How a small helical binder can grip a mostly greasy helix

What makes this site hard to hold? It is largely one target helix and the loops beside it, and it offers many nonpolar side chains, several very small residues and only a few polar handles. A binder must fill shallow, oily ground without leaving its own polar groups stranded, and still meet the few hydrogen-bonding groups there. The target is a LAGLIDADG endonuclease from Bacillaceae; the binder is an 84-residue minibinder.

All structures and outcomes here are computed: a structure prediction model's interface score stands in for the effect of each mutation, and nothing was measured in a laboratory.

Target sequence: MITIERVSKVLNHFNIAFTENAVIGLLATWILEKSPRIENGYYSRNTKYGYSVNVDSLMNFLLNRGFTEKEIKEIISA
Starting binder sequence: MSKEAIEFYDELEKKLKERGKEEDIPILRKFANSPLGQKFYNFVDASRYKGEYPPSYAKLFNEIDNNDDYMKAFYIIAEILLEQ

On the target, A22, G25 and A28 are the small residues of the helix, with I24, L26 and L27 as its greasy ones. N21, T19 and R65 supply polar groups. The binder approaches with its helices 3, 4 and 5 and the loop between helices 3 and 4. Each step below is compared with the parent, the best design so far.

1. What do P54T, in the loop, and A78V, on helix 5, do together? Prediction: computed binding goes up, and the double mutant becomes the parent. Neither P54 nor T54 has a steady target contact. A78 only grazes the target's I24 and A28, while V78 packs against both. The larger nonpolar side chain probably covers more of this greasy patch, though the pair was not separated.

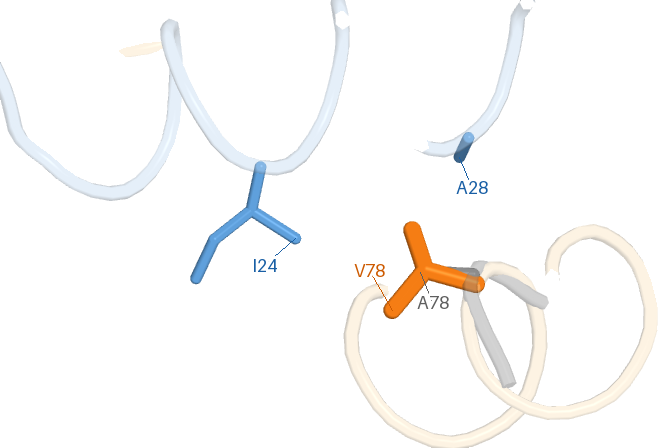
Close-up of A78V, with the old side chain in gray, the new one in orange and the target's I24 and A28 in blue. Here and below, any dashes link polar atoms that lie close in one sampled model; the text counts only contacts that most of the models share.

2. How does the binder respond to R48S on helix 3 plus F61V on helix 4? Prediction: the pair is expected to hurt binding badly, so the parent stays. In the parent, R48 hydrogen-bonds to the backbone of the target's A28 and lies against T29 and W30, while the binder's F61 packs on N21, A22 and G25. The model gives no reliable placement for the variant. Both new side chains are smaller, so lost coverage is a likely reason, but the blame cannot be divided.

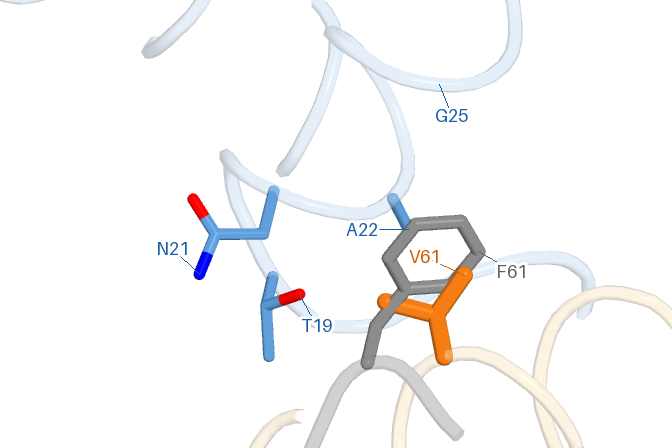
Close-up of F61V, with the target's T19, N21, A22 and G25.

3. What follows from Y53R in the loop and A58S at helix 4? Prediction: this step ranks far worse, and the parent is kept. Y53 packs on the target's I16, L26 and F61, its side chain hydrogen-bonds to the backbone of I16, and its own backbone hydrogen-bonds to R65. A58 rests on F18. No dependable pose replaces these contacts. One plausible cause is a positive charge brought to greasy residues and near the target's own R65.

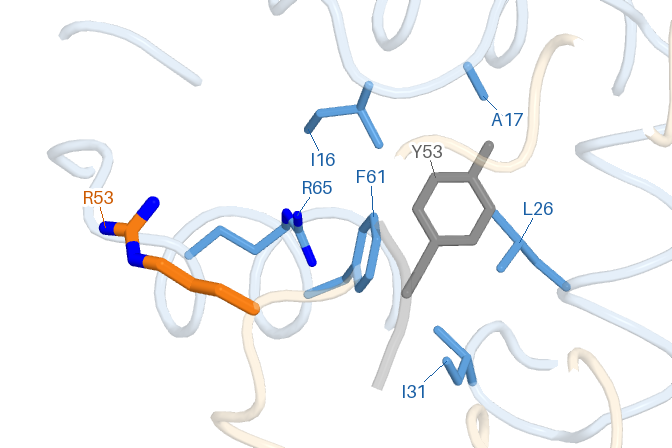
Close-up of Y53R laid onto the earlier design's pose, with the target's I16, A17, L26, I31, F61 and R65.

4. Does it matter if S47A on helix 3 is joined by V78I on helix 5? Prediction: computed binding is essentially unchanged, and the parent is not replaced. A47 keeps the contacts of S47 with the target's T29 and I31. I78 still packs on I24 but no longer on A28. The contacts suggest that the serine's hydroxyl does little here, and that one more carbon at position 78 brings no clear gain.

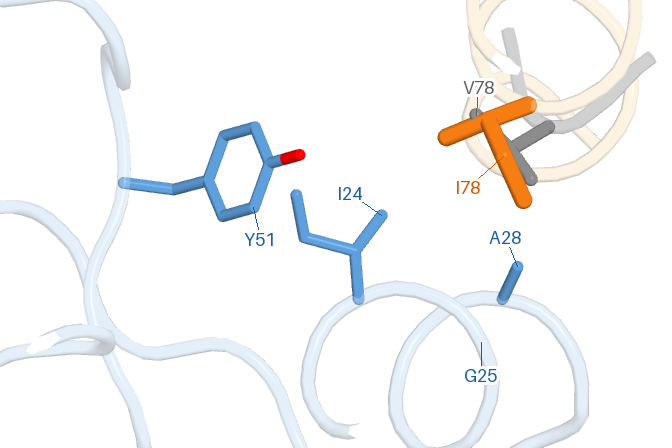
Close-up of V78I, with the target's I24, G25, A28 and Y51.

5. What if R48I on helix 3 is combined with D65Q on helix 4? Prediction: binding is computed to be much weaker, leaving the parent in place. R48 offers a hydrogen bond to the backbone of A28 and packing on T29 and W30; D65 hydrogen-bonds to the target's N21 and packs on it. The variant's interface cannot be placed with confidence. Isoleucine has no polar group to replace arginine's, which may contribute, but D65Q could matter as well.

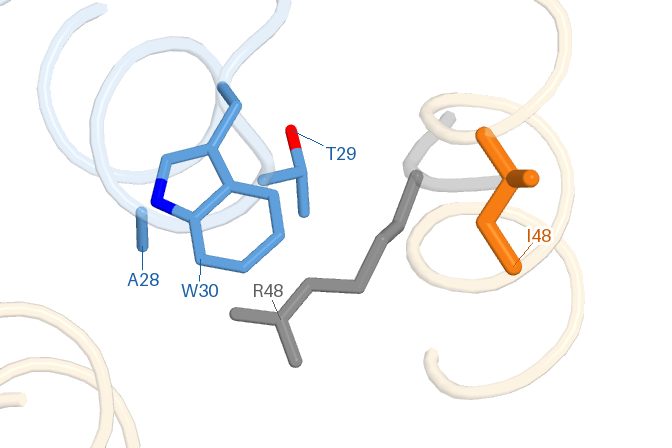
Close-up of R48I, with the target's A28, T29 and W30.

6. What do N62I, on helix 4, and D68E, on helix 5, change? Prediction: the pair is expected to help, and it is carried forward as the new parent. N62 only grazes the target's T19; I62 lightly touches both T19 and F18. Position 68 has no steady target contact before or after. Elsewhere, F74 regains packing on G25 while D65 loses its packing on N21. A nonpolar side chain beside F18 is a reasonable part of the explanation, but these small shifts do not settle it.

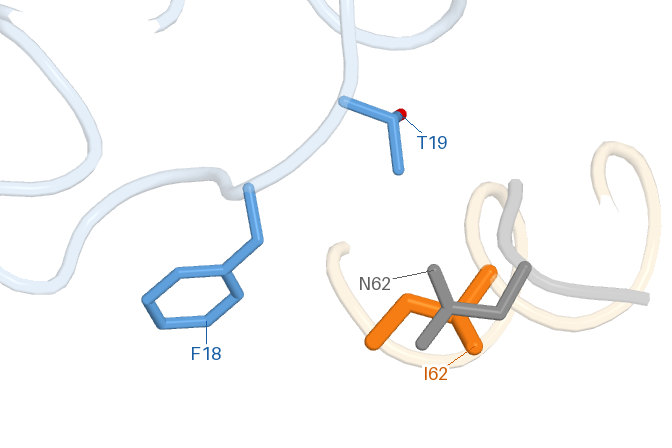
Close-up of N62I, with the target's F18 and T19.

7. How do F74N and L81A, both on helix 5, fare? Prediction: the double mutation is computed to be strongly unfavorable, and the parent remains. F74 packs on the target's N21, I24 and G25, and L81 on A28. Once both are changed, no trustworthy interface is modelled. The step swaps an aromatic ring for a small polar group and trims a greasy side chain, so lost nonpolar contact is the likely reason, with the two shares unknown.

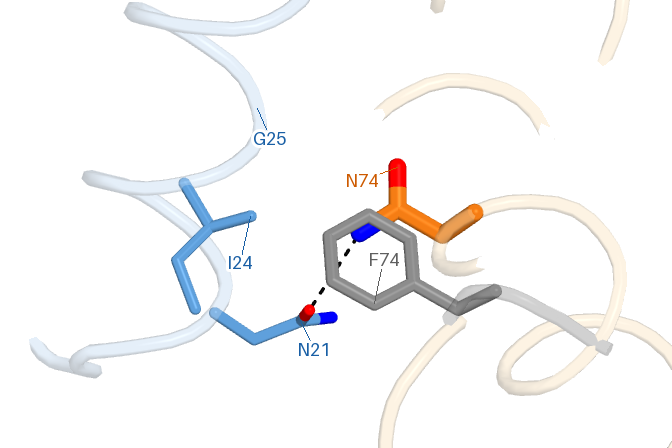
Close-up of F74N, with the target's N21, I24 and G25.

8. Can F61L on helix 4 work alongside V78I on helix 5? Prediction: predicted binding is far weaker, and the parent holds. The binder's F61 covers N21, A22 and G25, and V78 covers I24 and A28; neither set of contacts can be confirmed in the variant. V78I made little difference beside S47A in step 4, so suspicion leans toward F61L. Leucine is nonpolar but lacks the aromatic ring.

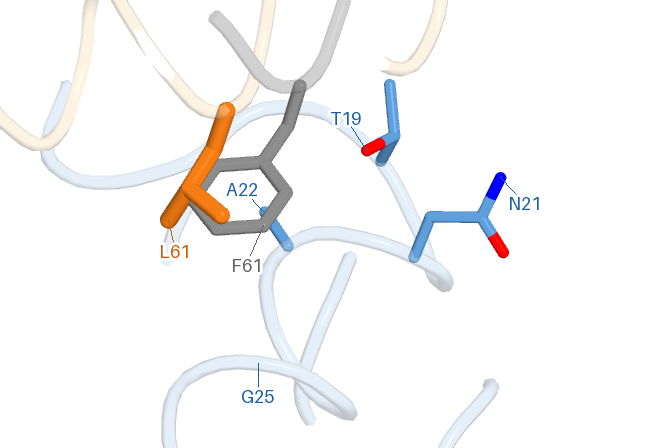
Close-up of F61L, with the target's T19, N21, A22 and G25.

9. What comes of P55I and F61M, both on helix 4? Prediction: computed binding goes down, plainly but not drastically, so the parent stays. M61 keeps contact with the target's N21 and A22 but loses G25, and I55 gives up the faint touches P55 made to N15, I16 and R65. Y57 gains a hydrogen bond to the backbone of A22, and F43 and Y53 reach I31, yet F43 leaves G25 and Y53 loses its backbone bond to R65. Methionine may only partly stand in for the ring.

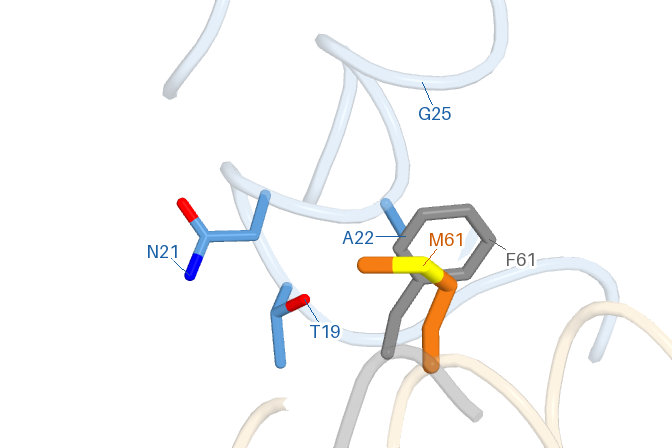
Close-up of F61M, with the target's T19, N21, A22 and G25.

10. How does the site take V44Q on helix 3 with L81R on helix 5? Prediction: this ranks far worse, and the parent is unchanged. V44 packs on the target's T29 and L81 on A28, both nonpolar side chains at the interface. The variant has no convincing pose. Placing a polar group at one position and a charged one at the other probably costs greasy contact, though either mutation might dominate.

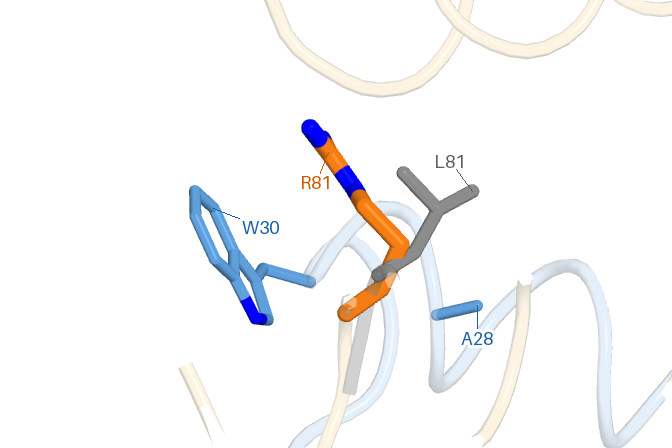
Close-up of L81R, with the target's A28 and W30.

11. What is the effect of R48F on helix 3 plus Y53P in the loop? Prediction: the step is expected to hurt severely, and the parent is retained. R48 bonds to the backbone of A28 and packs on T29 and W30. Y53 packs on I16, L26 and the target's F61, with hydrogen bonds to I16 and R65. None of this is confidently recovered. Phenylalanine lacks arginine's charge, and proline lacks tyrosine's ring; either loss could matter.

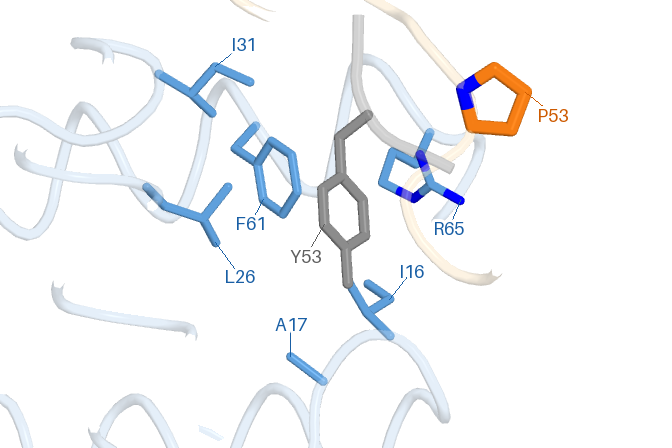
Close-up of Y53P laid onto the earlier design's pose, with the target's I16, A17, L26, I31, F61 and R65.

12. Is there room for S47Y on helix 3 and E52Y in the loop? Prediction: binding is computed to be far weaker, so the parent carries on. S47 packs on the target's T29 and I31, and E52 merely brushes I31. With two tyrosines, the model finds no reliable interface. Their bulk is a plausible cause, especially at position 47, where a small side chain already sits against the target.

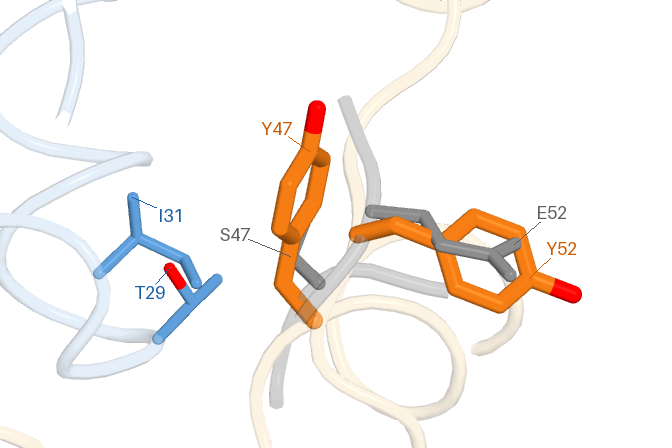
Close-up of S47Y and E52Y, with the target's T29 and I31.

13. What happens when helix 5 receives Y75K and L82K? Prediction: the pair is computed to be very unfavorable, and the parent is kept. Y75 hydrogen-bonds to the target's N21, while L82 packs on L27, A28 and Y51. The variant's contacts cannot be trusted. Putting a charged lysine where leucine meets nonpolar residues is a likely problem, but the step does not isolate it from Y75K.

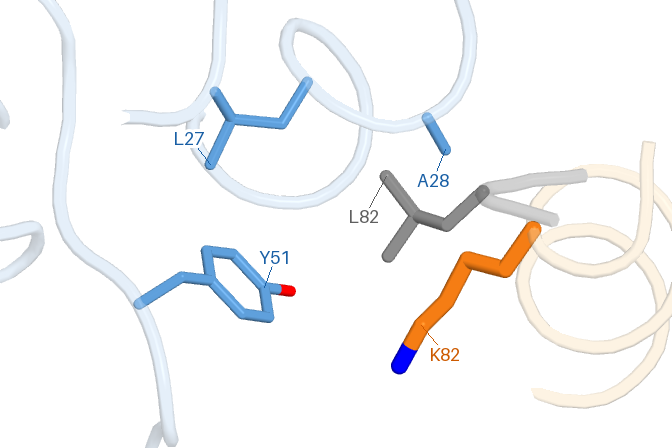
Close-up of L82K, with the target's L27, A28 and Y51.

14. What do S47A on helix 3 and Y53F in the loop do as a pair? Prediction: predicted binding is stronger, and this design becomes the parent. A47 keeps the packing on T29 and I31. F53 loses the side-chain hydrogen bond to the backbone of I16 and the contact with the target's F61, but packs on I16, A17 and L26 and keeps its backbone bond to R65. Removing a hydroxyl may suit these greasy neighbors. Y75 also gains packing on N21, and L82 a backbone bond to K34.

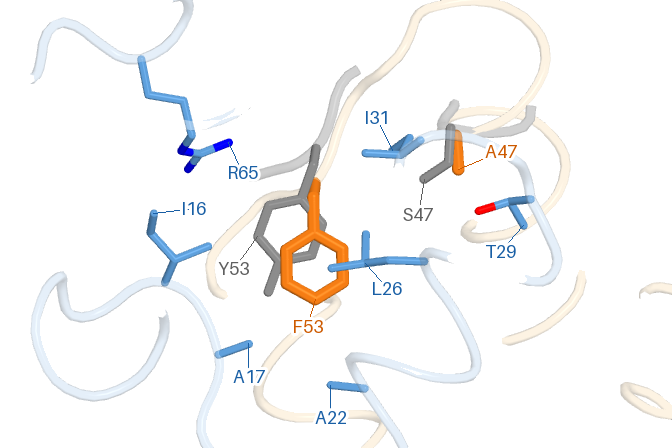
Close-up of Y53F and S47A, with the target's I16, A17, A22, L26, T29, I31 and R65.

15. How do D65H on helix 4 and L82I on helix 5 turn out? Prediction: computed binding falls sharply, and the parent stays. D65 packs on the target's T19 and hydrogen-bonds to N21; H65 only skims N21. I82 keeps L27, A28 and Y51 and adds packing on K34, though the backbone bond to K34 goes. Y75 also loses its packing on N21, while M71 gains some. The lost aspartate contacts are the clearest change, but do not prove which mutation is responsible.

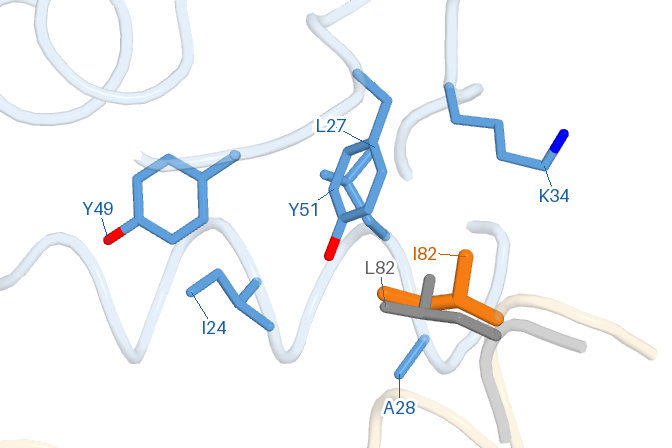
Close-up of L82I, with the target's I24, L27, A28, K34, Y49 and Y51.

16. What does the model make of F53R in the loop with Y75L on helix 5? Prediction: the step ranks far worse, and the parent is not displaced. F53 packs on I16, A17 and L26, with a backbone bond to R65; Y75 hydrogen-bonds to N21 and packs on the target's N21, K48 and Y49. No dependable arrangement follows. As in step 3, arginine puts a positive charge among nonpolar residues and near R65, a likely but unisolated cause.

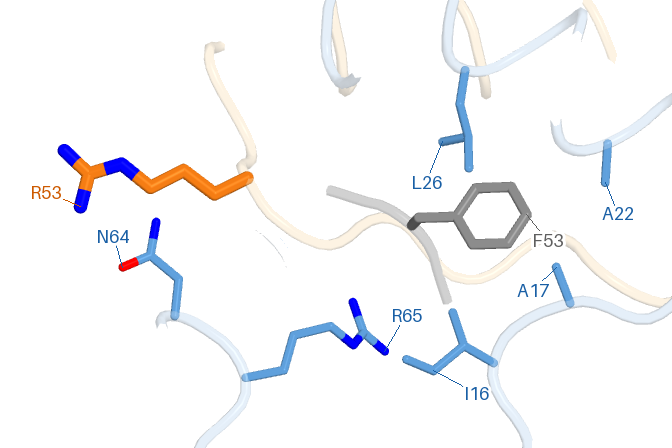
Close-up of F53R laid onto the earlier design's pose, with the target's I16, A17, A22, L26, N64 and R65.

17. What results from A58L and F61Y, both on helix 4? Prediction: this is expected to hurt binding greatly, so the parent remains. Yet L58 still packs on the target's F18, and Y61 still packs on N21, A22 and G25. F43 gains I31, while F53 trades A17 for the target's F61. These contacts do not explain so large a drop, and the pair leaves open which mutation causes it.

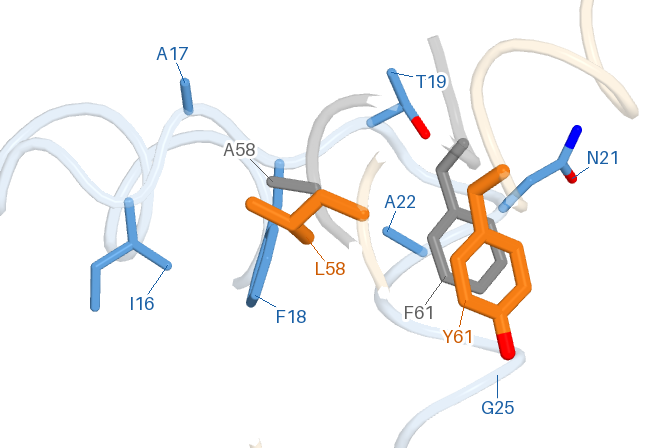
Close-up of F61Y and A58L, with the target's I16, A17, F18, T19, N21, A22 and G25.

18. What do Y75Q and L82M do on helix 5? Prediction: the pair is computed to be favorable and becomes the parent. Q75 loses every steady contact that Y75 had with N21, K48 and Y49. M82 keeps L27, A28 and Y51 and adds I24, although the backbone bond to K34 disappears. Methionine's long nonpolar side chain may account for the extra packing; the credit still belongs to the pair.

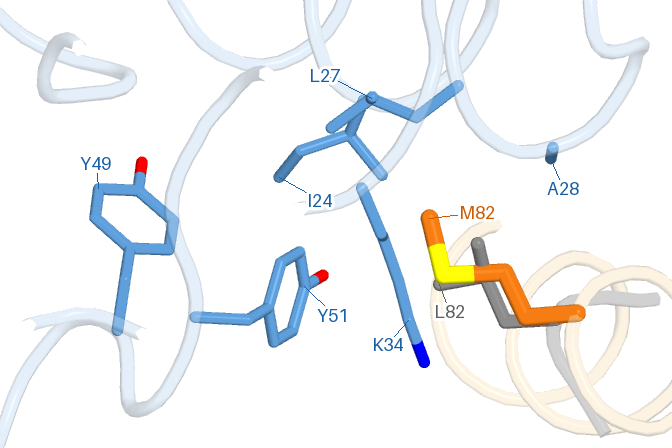
Close-up of L82M, with the target's I24, L27, A28, K34, Y49 and Y51.

19. What if F53Y in the loop is paired with E79D on helix 5? Prediction: the variant ranks worse, and the parent stands. Y53 recovers its side-chain bond to the backbone of I16 and its contact with the target's F61, but loses A17. Position 79 has no steady target contact either way. R48 gains a bond to the backbone of A28, while F74 loses G25 and M82 loses I24. Those packing losses may outweigh the new hydrogen bonds.

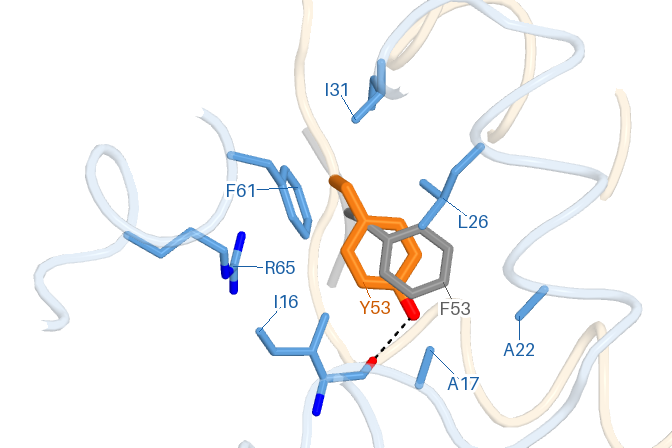
Close-up of F53Y, with the target's I16, A17, A22, L26, I31, F61 and R65.

Which design leads after the last step? It is the parent from step 18, carrying P54T, A78V, N62I, D68E, S47A, Y53F, Y75Q and L82M. It ranks far better than the start, and its interface is modelled with confidence; whether it binds in reality is unknown.

Final binder sequence: MSKEAIEFYDELEKKLKERGKEEDIPILRKFANSPLGQKFYNFVDAARYKGEFTPSYAKLFIEIDNNEDYMKAFQIIVEILMEQ

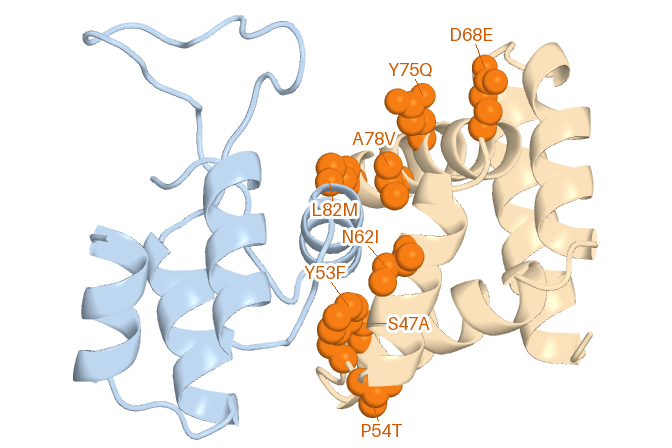
The whole final complex, with the target in pale blue, the binder in pale orange and the side chains that differ from the start as orange spheres.

What does this target want from a binder? The predictions favor a broad nonpolar face with a few well-placed polar groups. At position 61, phenylalanine over the target's N21, A22 and G25 outranks every design that replaces it, with valine, leucine, methionine or tyrosine, although each change came with a partner. Position 53 favors an aromatic ring against I16 and L26: phenylalanine ranks above tyrosine in both directions tried, while arginine and proline appear only in much weaker designs.

On helix 5, F74 and L81 supply nonpolar contact, and the designs that replace them fall sharply. Valine at 78 covers I24 and A28, with isoleucine making little difference in one pairing. Position 82 suits a long nonpolar side chain, with methionine in the best design and lysine in a poor one; the isoleucine result is clouded by D65H. On helix 3, V44 meets T29, and position 47 seems to want something small, since alanine is tolerated and tyrosine is not in the one pair tried.

Two polar positions deserve care. R48 lies along T29 and W30, and serine, isoleucine and phenylalanine there all occur in far weaker designs. D65 meets T19 and N21, and its replacements fare just as poorly. Position 75 looks more forgiving, since glutamine makes no steady contact in the best design. The main things to avoid are charge or polarity in the greasy patches, extra bulk at position 47, and trust in contacts alone, because step 17 keeps most of them and still ranks far worse. As nearly every step changes two residues, these are leanings to test one mutation at a time.